# Nanobody replacements against Thermoplasma volcanium Alba

Target, the DNA/RNA-binding protein Alba: MAEENIIFVGKKPTMNYVLAVVTQFNNNANKIIIKARGKTISKAVDVAEITRHKFIPDAKYEEIRLDTETLQGERGSSNVSSIEITLSR

Starting nanobody: EVQLVESGGGLVQPGGSLTLSCAASGFSLSTNLMAWYRQAPGKKRELVAGIVDPTPPTYMDSVKGRFTISRDNAKNSVYLQMNSLRAEDTAVYYCAAFFDDGRDFYDYWGQGTLVTVSS

Structure prediction before any mutation:
Amino acid sequence: MAEENIIFVGKKPTMNYVLAVVTQFNNNANKIIIKARGKTISKAVDVAEITRHKFIPDAKYEEIRLDTETLQGERGSSNVSSIEITLSR
Amino acid sequence: EVQLVESGGGLVQPGGSLTLSCAASGFSLSTNLMAWYRQAPGKKRELVAGIVDPTPPTYMDSVKGRFTISRDNAKNSVYLQMNSLRAEDTAVYYCAAFFDDGRDFYDYWGQGTLVTVSS
């Protein structure tokens, strides 16, 4: 079964996200999407690279999307950079 | 100096059990991912199990339900309880530690402990 699984990278330590991604592959996911916005984008890259190099060596980058998201808040709209990193095996 | 020292390997019959231990020094376990890997003769080293609290541990398919990884931060140690052992579990088992300090990524490895599952 091919399932899209999404990991949103936030405030937790990098290795917690790495373990979550690895667990999805160990649960037979074929594709994992790592998403992040703003300052956590570099952490998302670390999560992807650590996963590939140390845990799932046959994982490949299928797609990397960079975009801008518009956020609505009390002070009006703001823009933030976003990334979606797709790993497949 | 970071050191990982595995122990608990040995000869066991199919269906038997072993507990592997990994004593860590030079760092605190509470902030890193700990893993067990194994390497059978002529094969590539493969991930067996990994743990970083509070995320649930991960296991490779062939050991799910038979192996349990755990850590004791007070003893600075990680364990692998191996039950219902099979001949294909025969390998050198390595403890590994993976660190991300917000800037750099590091990994450290023990020297390994041999597990032989044989009649």

The site was largely helical. Alba's Met15, Leu19, Ile50 and Phe55 offered hydrophobic surface, alongside polar Thr14, Asn16, Thr23, Asn26 and Asn27 and charged Asp46 and Lys54. All structures and changes in binding were computed, not measured. Every replacement was in the nanobody, which is numbered sequentially rather than by an antibody scheme. The parent means the best design at that point.

## 1. V52Y, D100H

Predicted binding was stronger with V52Y in CDR2 and D100H in CDR3, and this mutant became the parent. Asp100 had sat near Alba's like-charged Asp46; histidine hydrogen-bonded to it, plausibly turning repulsion into attraction. Tyr52 reached target Pro13 but left Leu19, and the binder's Asp53 lost a backbone hydrogen bond. Neither replacement was tested alone.

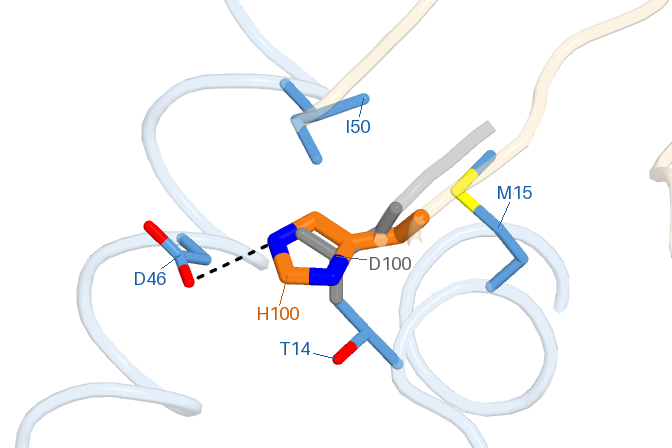
D100H beside target Thr14, Met15, Asp46 and Ile50, with the old side chain gray, the new orange and the target blue. Here and below, any dashes link polar atoms that lie close in one sampled model; the text follows the consensus of the predictions, so the two can differ.

## 2. P56S, H100D

Together, P56S and H100D were computed to be strongly unfavorable. No reliable pose emerged. Pro56 in CDR2 had only grazed Alba, so losing histidine's bond to target Asp46 was a possible cause, though removing proline could also have loosened the loop.

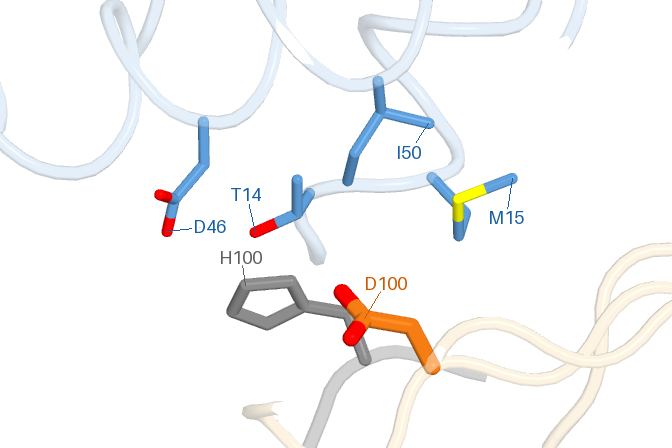
H100D with target Thr14, Met15, Asp46 and Ile50.

## 3. Y52I, P56S, H100D, D104R

The modelled interaction got weaker with these replacements. Asp100 again faced Alba's Asp46, without histidine's hydrogen bond or its packing against target Met15. Ile52 exchanged target Pro13 for Leu19, while the binder's Thr55 lost its hold on target Asn16 and Leu19. Arg104 in CDR3 made no lasting contact.

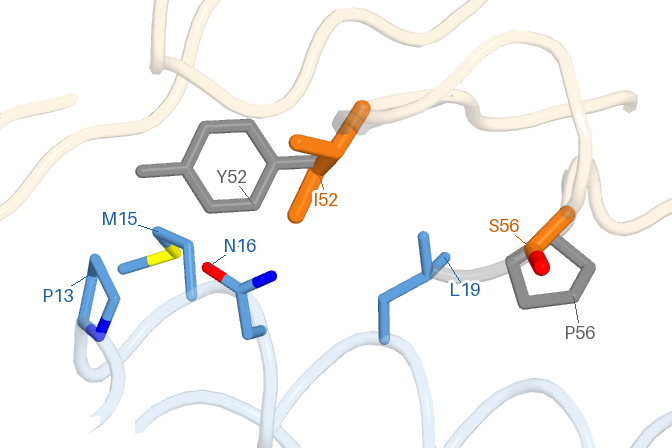
Y52I and P56S with target Pro13, Met15, Asn16 and Leu19.

## 4. L33F, Y52W, T55H, F105W

This set had a large negative predicted effect. The mutant could not be placed with confidence. All four side chains had grown, and binder positions 33, 52 and 105 had already been packed around Alba's Met15, suggesting crowding.

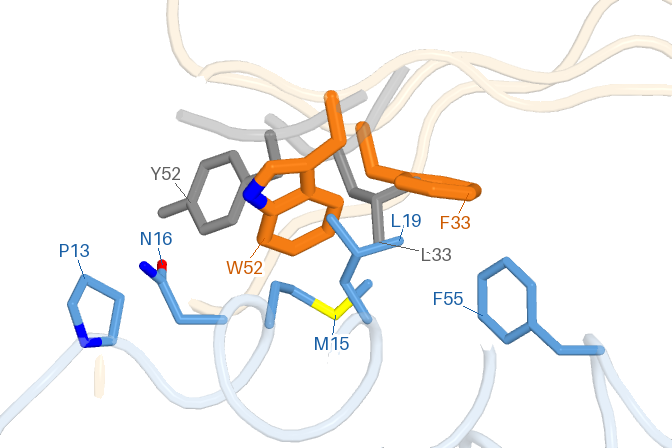
Y52W and L33F with target Pro13, Met15, Asn16, Leu19 and Phe55.

## 5. Y52I, T58L, H100T, F105I

Predicted binding was much weaker for this mutant. Leu58 in CDR2 kept hydrophobic contact but lacked threonine's hydrogen bonds to Alba's Thr23 and Asn26, and Thr100 did not engage target Asp46. The pose shifted, separating the binder's Leu33 from target Met15 and Phe55 and breaking the bond from framework Tyr37 to Alba's backbone.

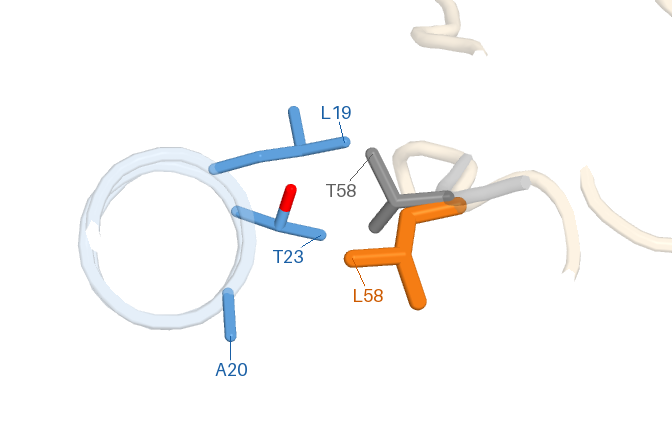
T58L with target Leu19, Ala20 and Thr23, the parent overlaid on the new pose.

## 6. T55G, P56S, H100D, F105L

The modelled interaction got far weaker with this combination. It removed side chains that had hydrogen-bonded to Alba's Asn16 and Asp46, plus a CDR3 ring lying against target Met15, Ile50 and Lys54. Without a dependable pose, the cause stayed unresolved.

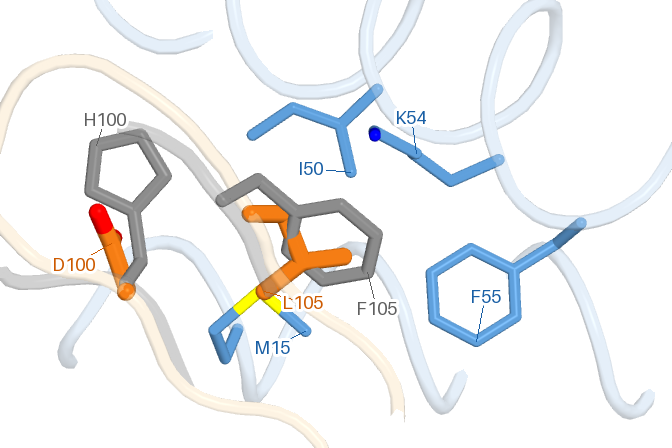
F105L and H100D with target Met15, Ile50, Lys54 and Phe55, the parent overlaid on the new pose.

## 7. N32Y, Y52I, P56S, D107E

These replacements were computed to be slightly favorable, and all were carried forward. In CDR3, the longer Glu107 kept the salt bridge to Alba's Lys54 and added packing against it. Ile52 contacted target Leu19, and the retained His100 gained target Ile50, perhaps offsetting the lost contacts of binder Thr55. Tyr32 in CDR1 had no stable partner, and Ser56 only brushed the surface.

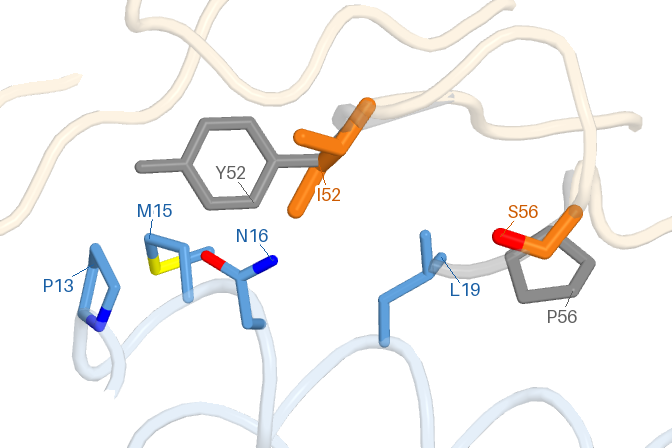
Y52I and P56S beside target Pro13, Met15, Asn16 and Leu19.

## 8. P57S, H100D, R103G, F105L

Predicted binding was essentially unchanged by this set, so the parent stayed. Asp100 faced Alba's Asp46 but here preserved the hydrogen bond to target Thr14 and packing against Met15 and Ile50, which may explain why it was tolerated. Leu105 lost target Met15, while Ser57 and Gly103 made only glancing contacts.

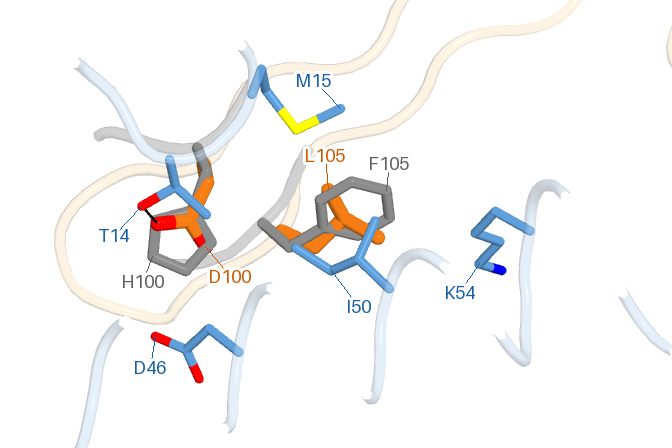
H100D and F105L with target Thr14, Met15, Asp46, Ile50 and Lys54.

## 9. T55G, P57S, D104R, F105L

The predicted effect was positive, making this mutant the parent. The contacts did not explain the gain: Gly55 and Arg104 had no steady partners, Ser57 skimmed Alba's Leu19 and Thr23, and Leu105 kept target Ile50 and Lys54 while losing Met15. Altered loop flexibility or charge may have contributed.

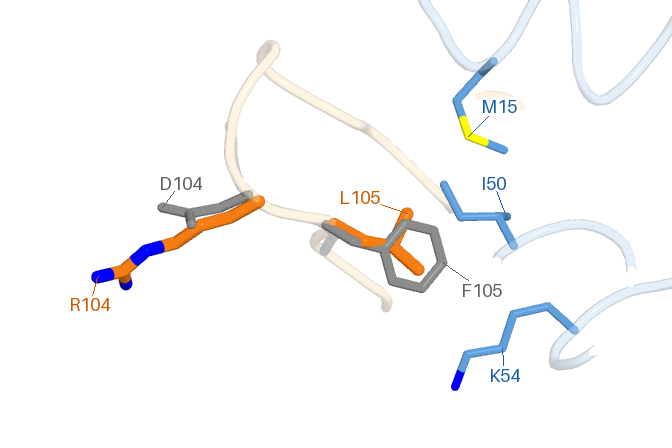
F105L and D104R with target Met15, Ile50 and Lys54.

## 10. S57T, H100L

With S57T and H100L, predicted binding was far weaker. Leu100 still lay against Alba's Thr14, Asp46 and Ile50, but lost histidine's hydrogen bonds and its contact with target Met15. Covering polar groups without bonding to them was probably costly. Thr57, like serine, hardly met the target.

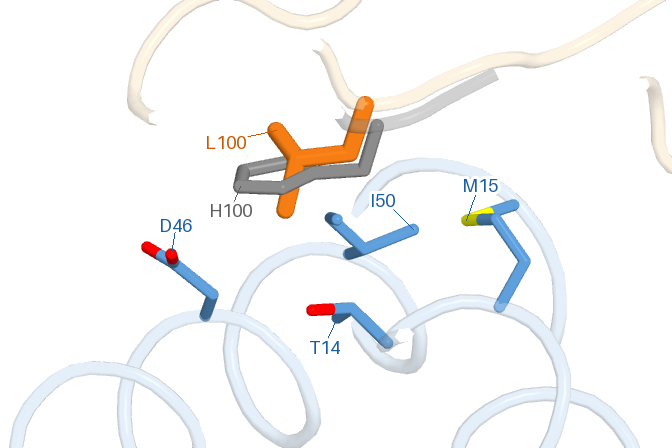
H100L with target Thr14, Met15, Asp46 and Ile50.

## 11. S30R, S57T, H100F, D101R

This combination was computed to be highly unfavorable. Phe100 reproduced histidine's packing without its hydrogen bonds, suggesting that a ring alone was insufficient. The binder's Tyr59 also lost its backbone bond to Alba's Asn26, although Arg103 gained a bond to target Ser42. Neither new arginine, in CDR1 or CDR3, engaged Alba consistently.

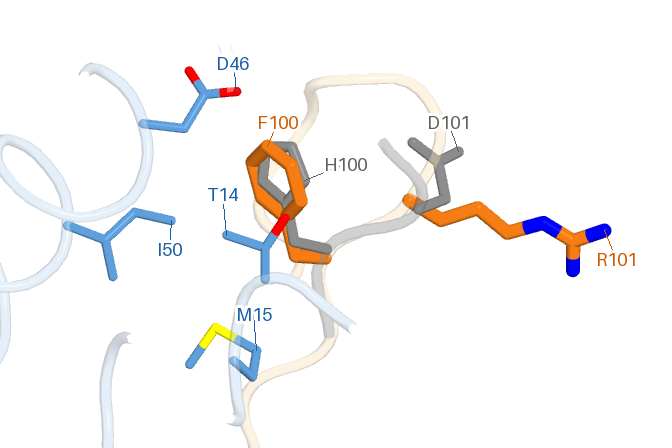
H100F and D101R with target Thr14, Met15, Asp46 and Ile50.

## 12. I52L, D53S

The predicted effect of this CDR2 pair was about neutral, and the parent was kept. Differently branched Leu52 held Alba's Asn16 and Leu19 but not Met15, and binder Tyr59 lost its backbone bond. Position 53 had no persistent contact with either side chain.

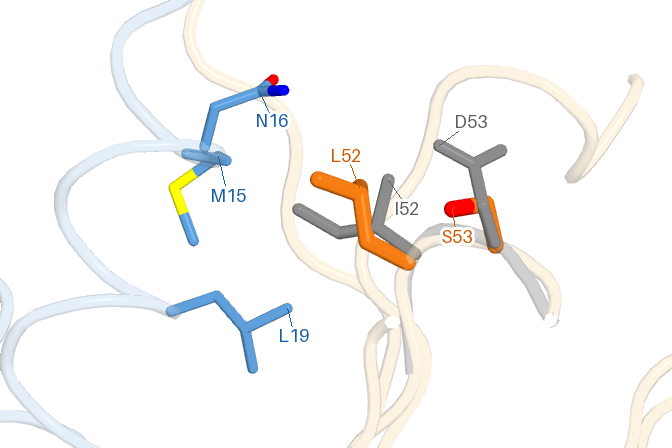
I52L and D53S with target Met15, Asn16 and Leu19.

## 13. S30R, S57T, F99L, H100A

The modelled interaction got weaker in this mutant. Small Ala100 touched Alba's Thr14 and Met15 but made no hydrogen bonds and fell short of Asp46 and Ile50. Contacts at the other replaced positions were unchanged. Leaving target Asp46 uncovered might explain the milder loss than in the Leu100 and Phe100 mutants.

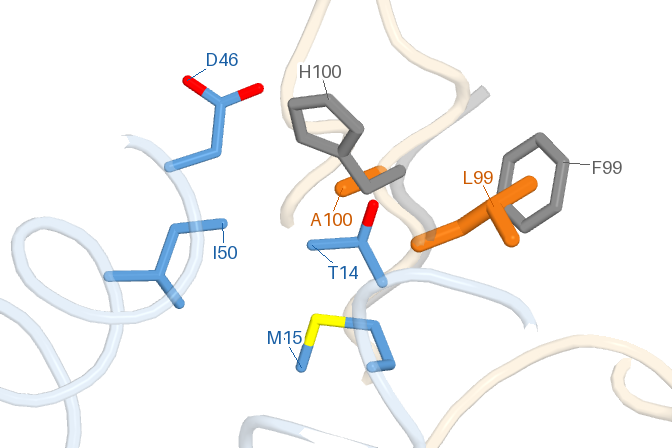
H100A and F99L with target Thr14, Met15, Asp46 and Ile50.

## 14. G50F, I52L, F98Q, E107W

The predicted effect of these replacements was strongly negative. No trustworthy pose was found. Phe98 in CDR3 had packed against Alba's Met15, Lys54 and Phe55, a role less suited to polar glutamine, and Trp107 could not replace a salt bridge. Added bulk at binder position 50 may also have crowded target Leu19.

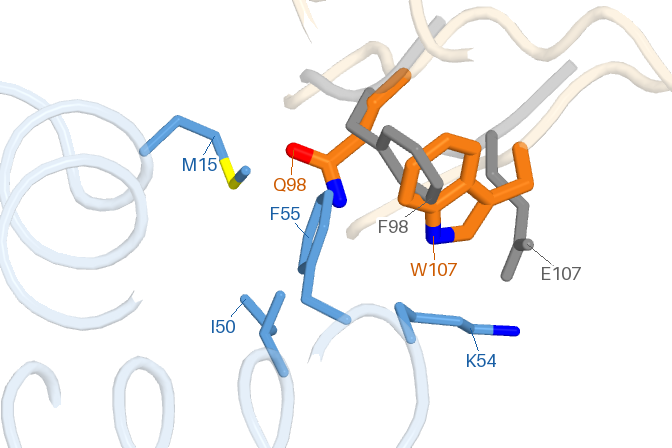
F98Q and E107W with target Met15, Ile50, Lys54 and Phe55.

## Final design and interface preferences

Mutant 9 was best overall, with a confidently modelled interface and much stronger predicted binding than the start. It carried N32Y, V52I, T55G, P56S, P57S, D100H, D104R, F105L and D107E.

Final nanobody: EVQLVESGGGLVQPGGSLTLSCAASGFSLSTYLMAWYRQAPGKKRELVAGIIDPGSSTYMDSVKGRFTISRDNAKNSVYLQMNSLRAEDTAVYYCAAFFHDGRRLYEYWGQGTLVTVSS

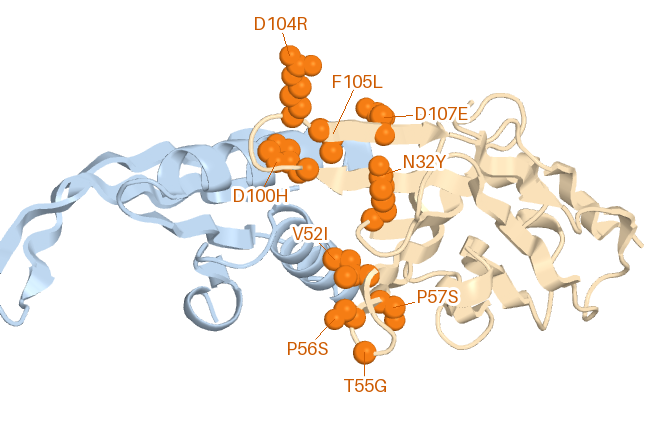
The final complex, with Alba pale blue, the nanobody pale orange and side chains differing from the start as orange spheres.

The predictions favored hydrophobic binder residues (Leu33, Leu47, Ile52, Phe98 and Leu105) over Alba's Met15, Leu19, Ile50 and Phe55. Around them, the binder's Thr58, Tyr59 backbone and Lys64 hydrogen-bonded to the target patch of Thr23, Asn26 and Asn27. Binder Tyr37 and acidic Glu107 held the backbone and charge of target Lys54, respectively.

At binder position 100 they favored histidine, which both packed and hydrogen-bonded to Alba's Thr14 and Asp46. No mutant that replaced it improved, although other replacements always came along and one aspartate mutant broke even. The predictions argued against combinations that put a nonpolar residue there, added several bulky rings around target Met15, or removed the binder's Thr58 hydroxyl, Phe98 ring or negative charge at 107.